User: Which surface of this archaeal antibiotic biosynthesis monooxygenase is the nanobody meant to cover?

Target sequence: MTITLIATMSIREGMMEDAKKALKEGVPKVLANEPGLLEYSPHTVGGKGNENLIIFYEIYKDQEAQKIHGENQRKFDFMHTFGRYVDRNVPVDFKFCSKIL

Starting nanobody: QVQLVESGGGLVQAGGSLRLSCAVSGRDLNPLFMGWFRQAPGKEREFVATIIGYFDLDLYADSVKGRFTISRDTAKNMVFLQMNSLKIEDTALYYCAVALFGGSSISYSASSYSYWGQGTQVTVSS

Computed backbone of the complex, before any changes:
């Protein structure tokens, strides 16, 4: 049974291009090393007032794949680098989803 | 089962420091949030700080920014709260809490945390 996660976070004012660069470099490496991570795609958000938002759309094959991803975060320095760009004054929202179809 | 045990509370003078510890145990732990809340007598439980395990990212309530630091030791399944420049207003029962993967989770919301410790008392005197 797959696990779908939608995570929303805010990027610090002026840091979006640095955040995008970190994601462009790091995300392909995560995907290449985690066959159970079926989807791992950060997105910018359209519309006024959403200029600093990034949404991650993620699908794990199962709970084991999700556990492996969490453990591997320590291996990939880009997550620590990306984390520096996140606005720590804005709460992070995580939604675990189930497909309707 | 997930179990949380806090330690490190006590009596300290204003301006002093304390370090709280929380030992987290249980099978297959991969917490989404590991954090601290506090409750003073007659007040609502309030958010203090959390680590988002997914990103190794720390977040703080405005009232403690610059004075408190949350950290963890993943090998030992421990989370810590270093409290510096303590104020009388920091007097409270401090709870360690964990949110696991699943459901809808908001990092500062107590309702997002499924497992709680019993609390450790911090008392700041003038």
């Amino acid at each position: 049974m797959t696990i779908t996660l939608i995570a929303t976070m805010s990027i610090r004012e002026g840091m979006m291009e640095d955040a995008k660069k970190a994601l462009k470099e790091g995300v392909p490496k995560v995907l290449a090393n985690e066959p159970g991570l079926l989807e791992y795609s950060p997105h910018t958000v359209g519309g006024k007032g959403n200029e600093n938002l990034i949404i991650f759309y993620e699908i794990y094959k199962d709970q084991e794949a999700q556990k492996i991803h969490g453990e591997n975060q320590r291996k990939f320095d880009f997550m620590h680098t990306f984390g520096r760009y996140v606005d720590r004054n804005v709460p992070v929202d995580f939604k675990f989803c189930s497909k309707i179809l | 089962q997930v179990q949380l045990v806090e330690s490190g509370g006590g009596l300290v003078q204003a301006g002093g420091s304390l370090r709280l510890s929380c030992a987290v145990s249980g099978r297959d732990l991969n917490p989404l949030f590991m954090g601290w809340f506090r409750q003073a007598p007659g007040k609502e439980r309030e958010f203090v700080a959390t680590i988002i395990g997914y990103f190794d990212l720390d977040l703080y309530a405005d009232s403690v920014k610059g004075r408190f630091t949350i950290s963890r030791d993943t090998a030992k399944n421990m989370v810590f709260l270093q409290m510096n420049s303590l104020k009388i207003e920091d007097t409270a029962l401090y709870y360690c809490a964990v949110a696991l993967f699943g459901g809808s989770s908001i990092s500062y919301s107590a309702s997002s945390y499924s497992y709680w410790g019993q609390g450790t008392q911090v008392t700041v005197s003038s």

Reply: The site spans several strands, neighboring helices and a loop near the target's C-terminus. All structures and effects described here come from modelling, with no experimental test. Numbering is sequential along each chain, without an antibody numbering scheme. Replacements are always in the nanobody, and I mark the target's residues as such.

User: What does F55Y+Y108I do to the starting design?

Reply: Phe55 sits in CDR2 and Tyr108 in CDR3, but the starting nanobody has no reliable pose from which to read their contacts. Predicted affinity is about unchanged. The placement stays uncertain, and the start remains the current lead.

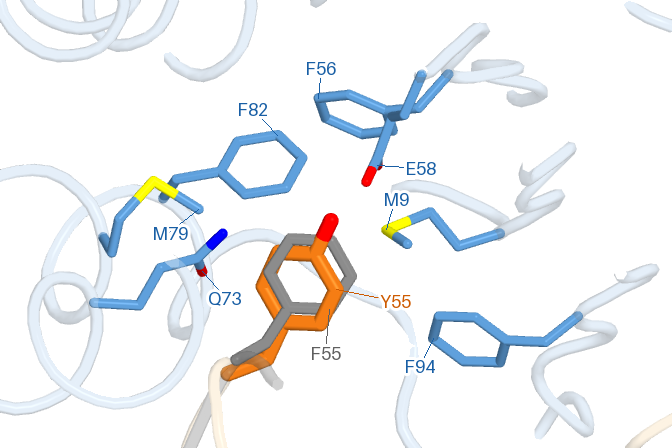
F55Y near target Met9, Phe56 and Phe94, with the old side chain gray, the new one orange and target residues blue. These views use one predicted model apiece and draw its polar contacts as dashes; the text follows the consensus of the predictions, so the two can differ.

User: And F55L+Y108R, at the same positions?

Reply: This pair is predicted to weaken binding. The model still cannot place the nanobody with confidence, so contacts offer no explanation.

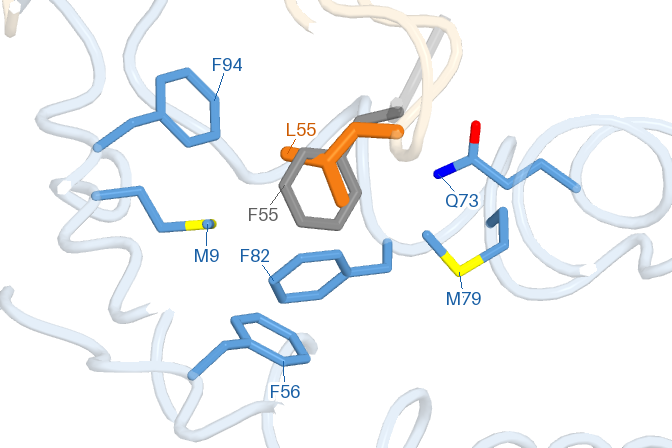
F55L with target Met9, Phe56, Met79 and Phe94.

User: How about N30S+F33D+L57I?

Reply: Asn30 and Phe33 belong to CDR1 and Leu57 to CDR2, all without dependable contacts so far. Predicted affinity decreases. No clear pose emerges, and the replacements cannot be judged separately.

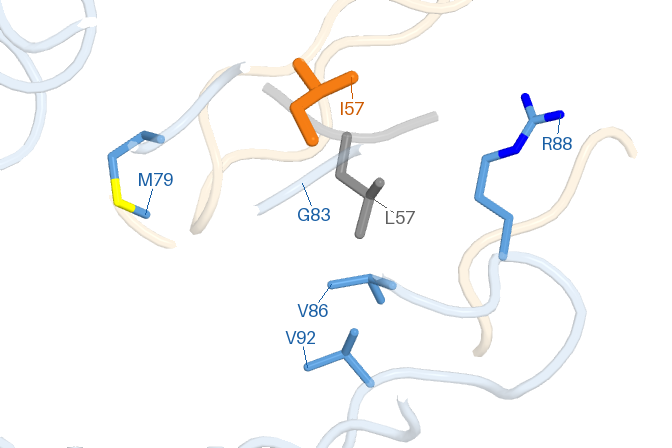
L57I with target Gly83, Val86 and Arg88.

User: What happens with Y108G alone?

Reply: It removes the whole side chain of Tyr108, whose partners are unknown. Predicted affinity increases greatly, making this design the current lead. The nanobody now has a definite pose, with Gly108 just grazing target Pro91. So faint a contact hardly explains the gain; more likely, the tyrosine obstructs this way of docking.

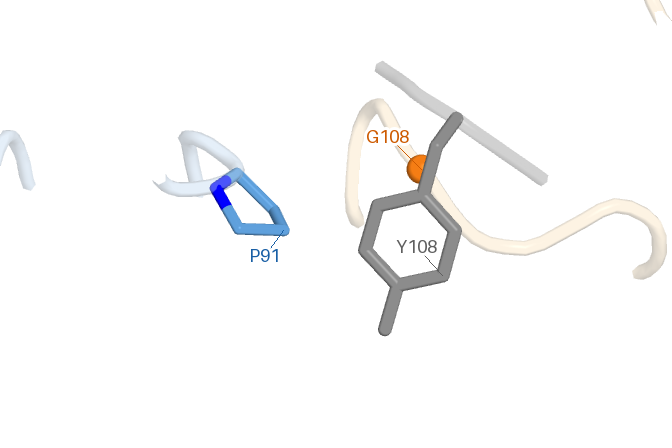
Y108G beside target Pro91.

User: With Gly108 in place, what about L32F+L59N?

Reply: Leu32 in CDR1 rests against target Phe94 and Phe96, and Leu59 in CDR2 against target Arg88 and Val92. The pair is predicted to weaken binding sharply. The pose becomes uncertain. Phenylalanine may crowd the target's rings, or asparagine may be too polar to replace the leucine's packing.

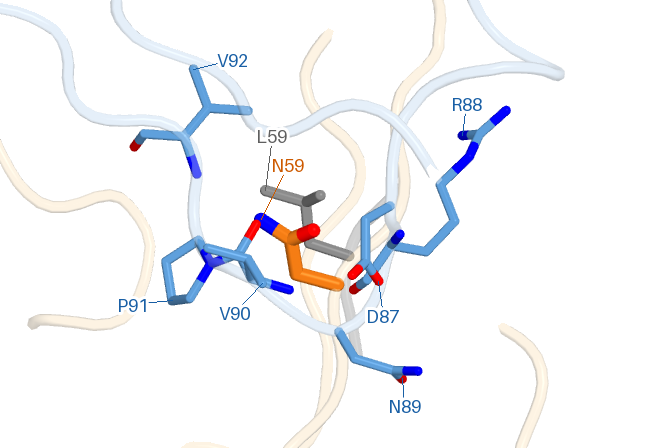
L59N with target Arg88, Pro91 and Val92.

User: What does Y54E+G108F do?

Reply: Tyr54 in CDR2 lies against target Gly70, while Gly108 has only its light touch on target Pro91. Together the replacements are predicted to strengthen binding, and the design becomes the current lead.

Glu54 hydrogen-bonds to target Tyr60, packs against target His69 and makes a backbone hydrogen bond to target Gln73, though it sits near the like charge of target Glu58. Phe108 spreads over target Asn89, Val90 and Pro91. Phe55 also gains target Ala7 and Phe56 while leaving target Gln73, and Phe33 and Leu57 lose target Val92 and Met9, respectively. The new polar bonds, the added packing or both could account for the gain.

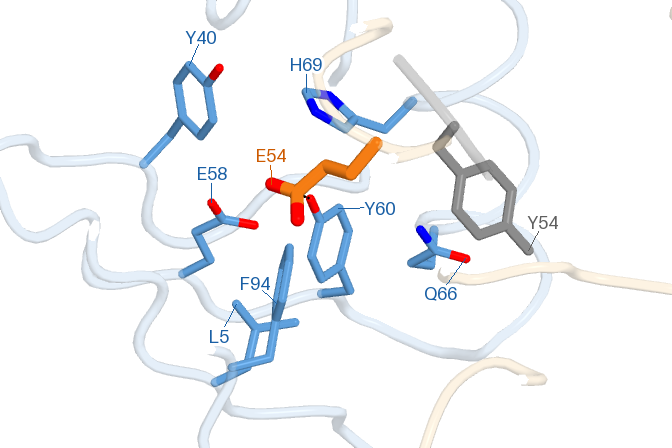
Y54E with target Glu58, Tyr60 and His69.

User: How does G102S compare?

Reply: Gly102 in CDR3 only brushes target Phe96. Predicted affinity stays about the same, so the current lead holds. Serine brushes the same ring, and Asn30 picks up target Lys67. There seems to be room for a small side chain, but little for it to do.

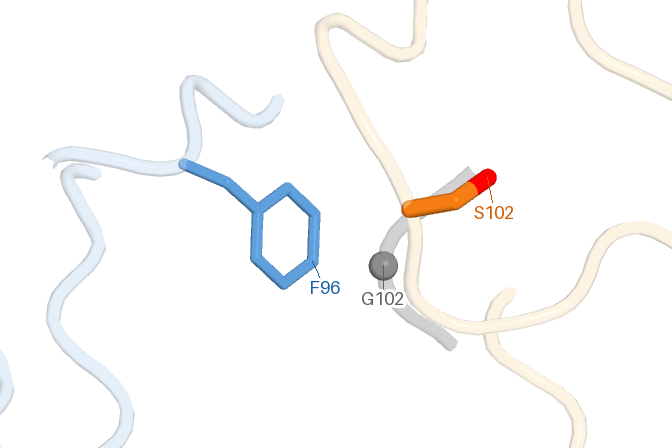
G102S beside target Phe96.

User: And L59V+F101L?

Reply: Leu59 contacts target Arg88 and Val92, and Phe101 in CDR3 nestles among target Ile3, Leu5, Gln66 and Phe96. A large decrease in predicted affinity follows. Val59 no longer reaches target Val92, and Leu101 loses target Ile3 and Leu5, although Asn30 gains target Lys67. Both new side chains are hydrophobic but smaller, so lost reach at either position is a plausible cause.

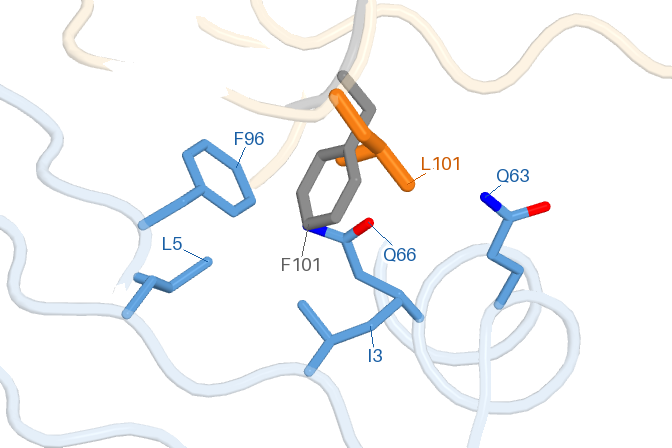
F101L with target Ile3, Leu5, Gln66 and Phe96.

User: What about G53P+F55V in CDR2?

Reply: Gly53 has no consistent partner, whereas Phe55 fits against target Ala7, Met9, Phe56 and Phe94. This design is predicted to weaken binding substantially. Pro53 skims target Arg74 and Ser104 gains a hydrogen bond to target Lys95, but Val55 holds no lasting contact. Vacating that hydrophobic pocket is probably costly, and proline may also distort the loop.

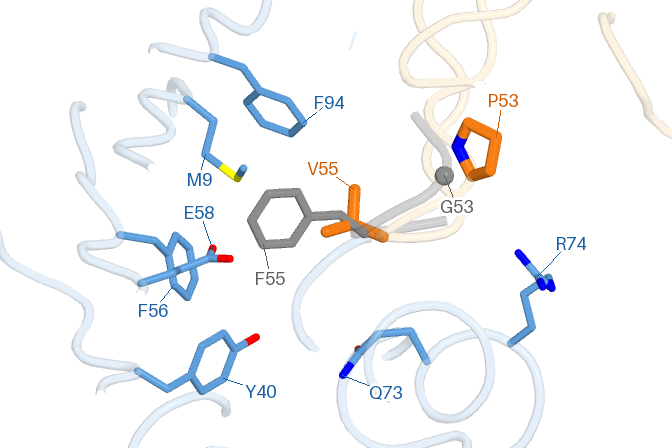
F55V and G53P with target Met9, Phe56, Arg74 and Phe94.

User: What is the effect of I106T?

Reply: Ile106 in CDR3 lightly touches target Val92 and Asp93. Predicted affinity decreases steeply. Thr106 does hydrogen-bond to target Asp93, but CDR2 contacts shift too. Glu54 trades its bond to target Tyr60 and its packing on target His69 for a bond to that histidine. Phe55 leaves target Ala7, gaining target Phe82 and a backbone bond to target Gln73. The new bond at position 106 may not repay this rearrangement.

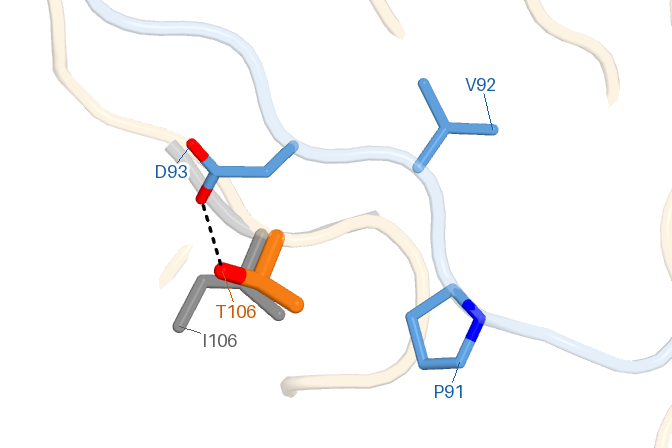
I106T with target Pro91, Val92 and Asp93.

User: And S105R+S107Y, on either side of it?

Reply: Ser105 pairs backbone to backbone with target Phe94. Ser107 does the same with target Val92 and adds another hydrogen bond to that residue's backbone, so CDR3 runs alongside the target like an extra strand. The replacements are predicted to weaken binding severely. No dependable pose remains, perhaps because bulky side chains prevent the backbones from approaching closely.

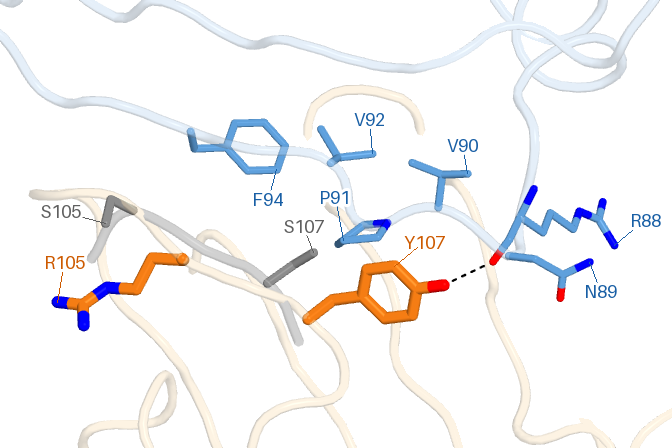
S107Y and S105R with target Pro91, Val92 and Phe94.

User: What does F55L do by itself in the current lead?

Reply: Phe55 occupies the pocket of target Ala7, Met9, Phe56 and Phe94. With leucine, predicted affinity decreases greatly, and the model loses confidence in the pose. Since nothing else is replaced, this suggests that hydrophobicity alone is insufficient and that the pocket needs the ring's size and flat shape.

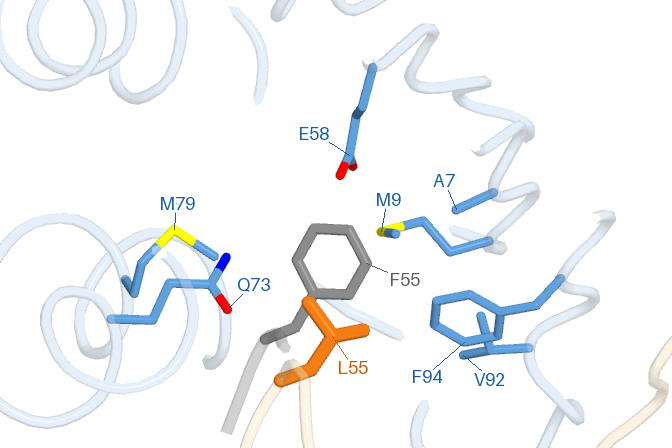
F55L with target Ala7, Met9, Met79 and Phe94.

User: How does G53V+A110P fare?

Reply: Neither Gly53 nor Ala110 in CDR3 makes persistent contact with the target. Predicted affinity increases, and this becomes the current lead. The new residues also stay clear of the target, while Glu54 gains a hydrogen bond to target His69. Either replacement might stiffen its loop in a useful shape, but direct contacts do not explain the result.

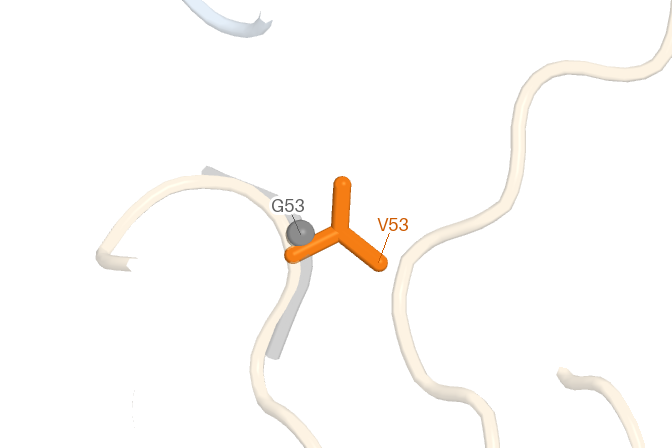
G53V, with no target residue near enough to be drawn.

User: What about L32M+L57Q+I106H?

Reply: Leu32 leans on target Phe94 and Phe96, Leu57 on target Gly83, Val86 and Arg88, and Ile106 grazes target Pro91, Val92 and Asp93. The combination is predicted to weaken binding markedly. The nanobody's placement becomes unreliable. Exchanging branched hydrocarbons for more flexible or polar side chains may loosen the packing, though no one replacement can be blamed.

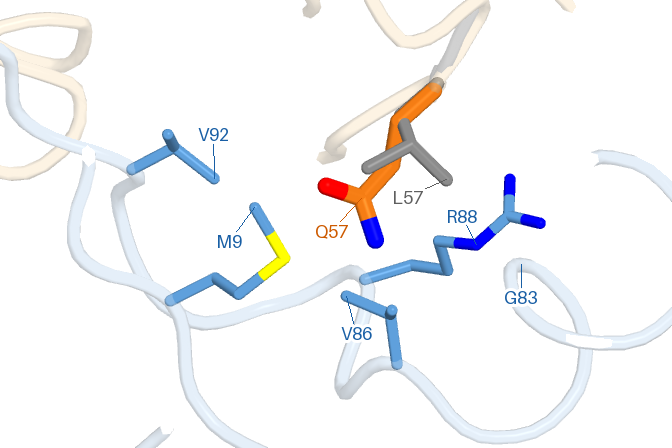
L57Q, laid onto the earlier design's pose, with target Gly83, Val86 and Arg88.

User: And L59K?

Reply: Leu59 still lies against target Arg88 and Val92. Predicted affinity decreases sharply, and there is no longer a trustworthy pose. Lysine would bring a positive charge beside the arginine. Taken with the asparagine and valine designs, this suggests a need for a nonpolar side chain of leucine's reach.

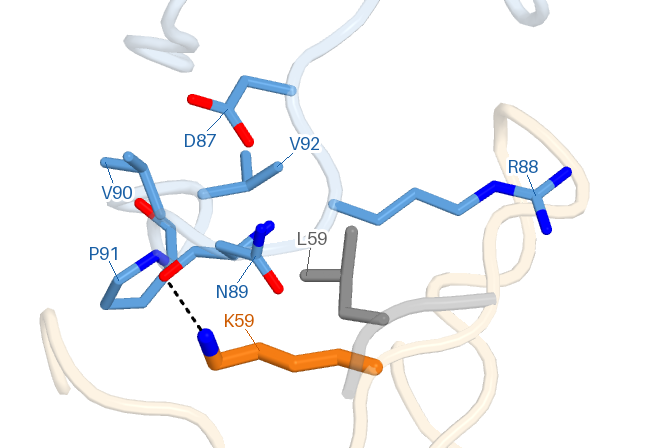
L59K with target Arg88, Pro91 and Val92.

User: What does M34L+S104N+S105A do?

Reply: Met34 in CDR1 has no regular target contact. Ser104 in CDR3 skims target Phe94, Lys95 and Phe96, and Ser105 pairs with the backbone of target Phe94. This set is predicted to strengthen binding and becomes the current lead. Asn104 packs against target Lys95 and hydrogen-bonds to the backbone of target Phe96. Ala105 preserves the backbone pairing, and Leu34 stays off the target. Asparagine may extend the grip along the strand, but this design alone cannot assign credit.

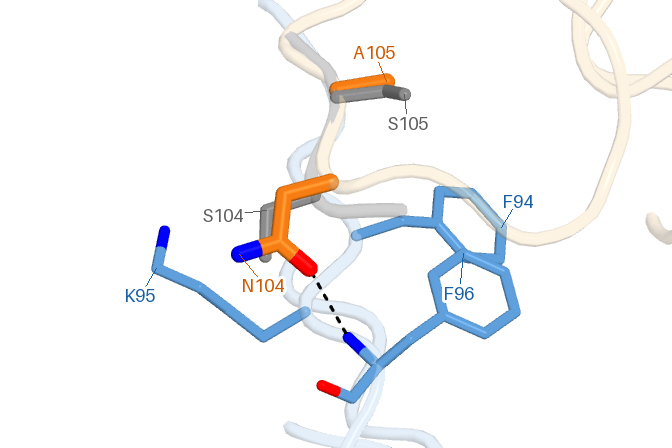
S104N and S105A with target Phe94, Lys95 and Phe96.

User: What happens with F108Y?

Reply: Phe108 covers target Asn89, Val90 and Pro91. Adding a hydroxyl is predicted to weaken binding greatly. Tyr108 hydrogen-bonds to the backbone of target Arg88 and keeps target Pro91, but loses the other packing. Accommodating the hydroxyl probably displaces the ring, which would also fit the earlier gain from exchanging tyrosine for glycine.

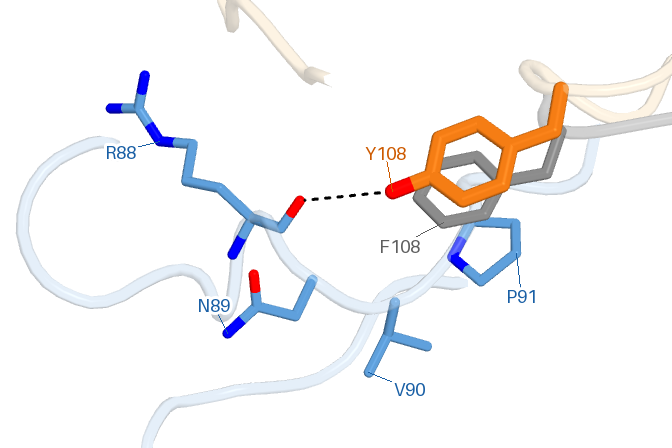
F108Y with target Arg88, Asn89, Val90 and Pro91.

User: And N104S, which restores the serine?

Reply: Asn104 rests on target Lys95 and bonds to the backbone of target Phe96. Predicted affinity decreases. Ser104 loses that bond and merely brushes target Phe94 and Lys95. Elsewhere, Glu54 gains target Phe94 and Phe101 loses target Ile3. This isolates a contribution from asparagine, probably because serine is too short for the same contacts.

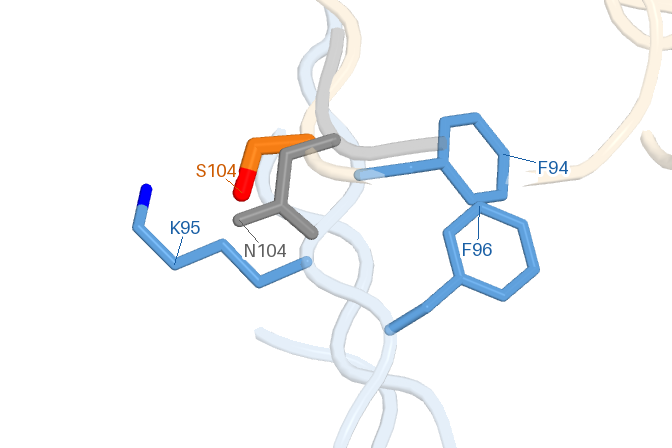
N104S with target Phe94, Lys95 and Phe96.

User: What about N104L?

Reply: Leucine is about the size of the asparagine that contacts target Lys95 and Phe96. It is predicted to weaken binding, so Asn104 stays. Leu104 keeps the packing on target Lys95, and Asn30 gains target Lys67, but the hydrogen bond is gone. Position 104 seems to need both reach and a polar group.

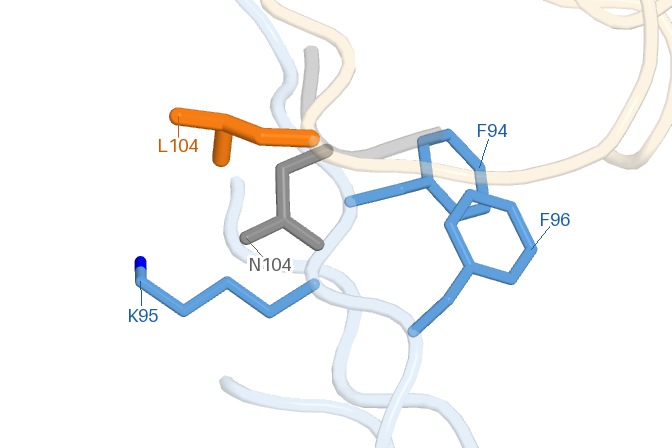
N104L with target Phe94, Lys95 and Phe96.

User: Which design is best overall?

Reply: The one carrying M34L+G53V+Y54E+S104N+S105A+Y108F+A110P. Its predicted affinity is far higher than the start's, and its interface is modelled with confidence.

Its sequence is: QVQLVESGGGLVQAGGSLRLSCAVSGRDLNPLFLGWFRQAPGKEREFVATIIVEFDLDLYADSVKGRFTISRDTAKNMVFLQMNSLKIEDTALYYCAVALFGGNAISFSPSSYSYWGQGTQVTVSS

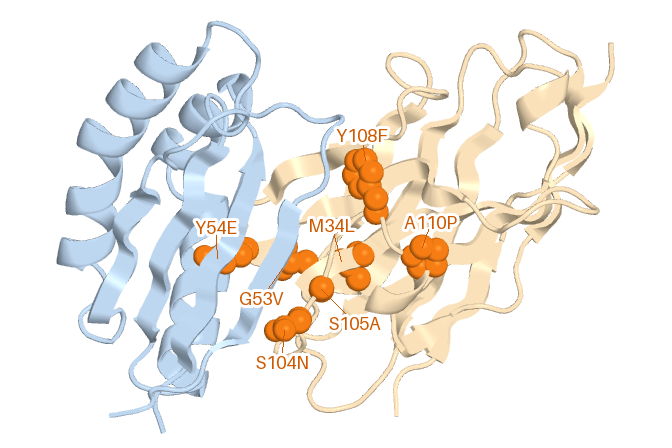
The whole final complex, with the target pale blue, the nanobody pale orange and side chains that differ from the start as orange spheres.

User: So what does this target want from a binder?

Reply: The predictions favor a CDR3 that pairs with the target's backbone at Val92 and Phe94, using small residues such as Ala105 and Ser107. Asn104 adds a bond to target Phe96, and Phe108 covers target Asn89 to Pro91.

They also favor close hydrophobic fits: Phe55 in the pocket around target Ala7, Met9 and Phe56, and Leu59 against target Arg88 and Val92. Phe101 by target Ile3 and Leu5, Leu32 on target Phe94 and Phe96, and Leu57 by target Val86 look worth keeping, although they are only varied in combination. Polar contacts complete the modelled interface, with Glu54 bonding to target Tyr60 and His69, and Asp58 forming a salt bridge with target Arg88.

The predictions argue against shrinking Phe55 or Phe101, putting charge or polarity at position 59, crowding positions 105 and 107, and using threonine at 106 or tyrosine at 108. Those last two each gain a hydrogen bond yet lower predicted affinity, so a new bond appears worthwhile only when the surrounding packing survives.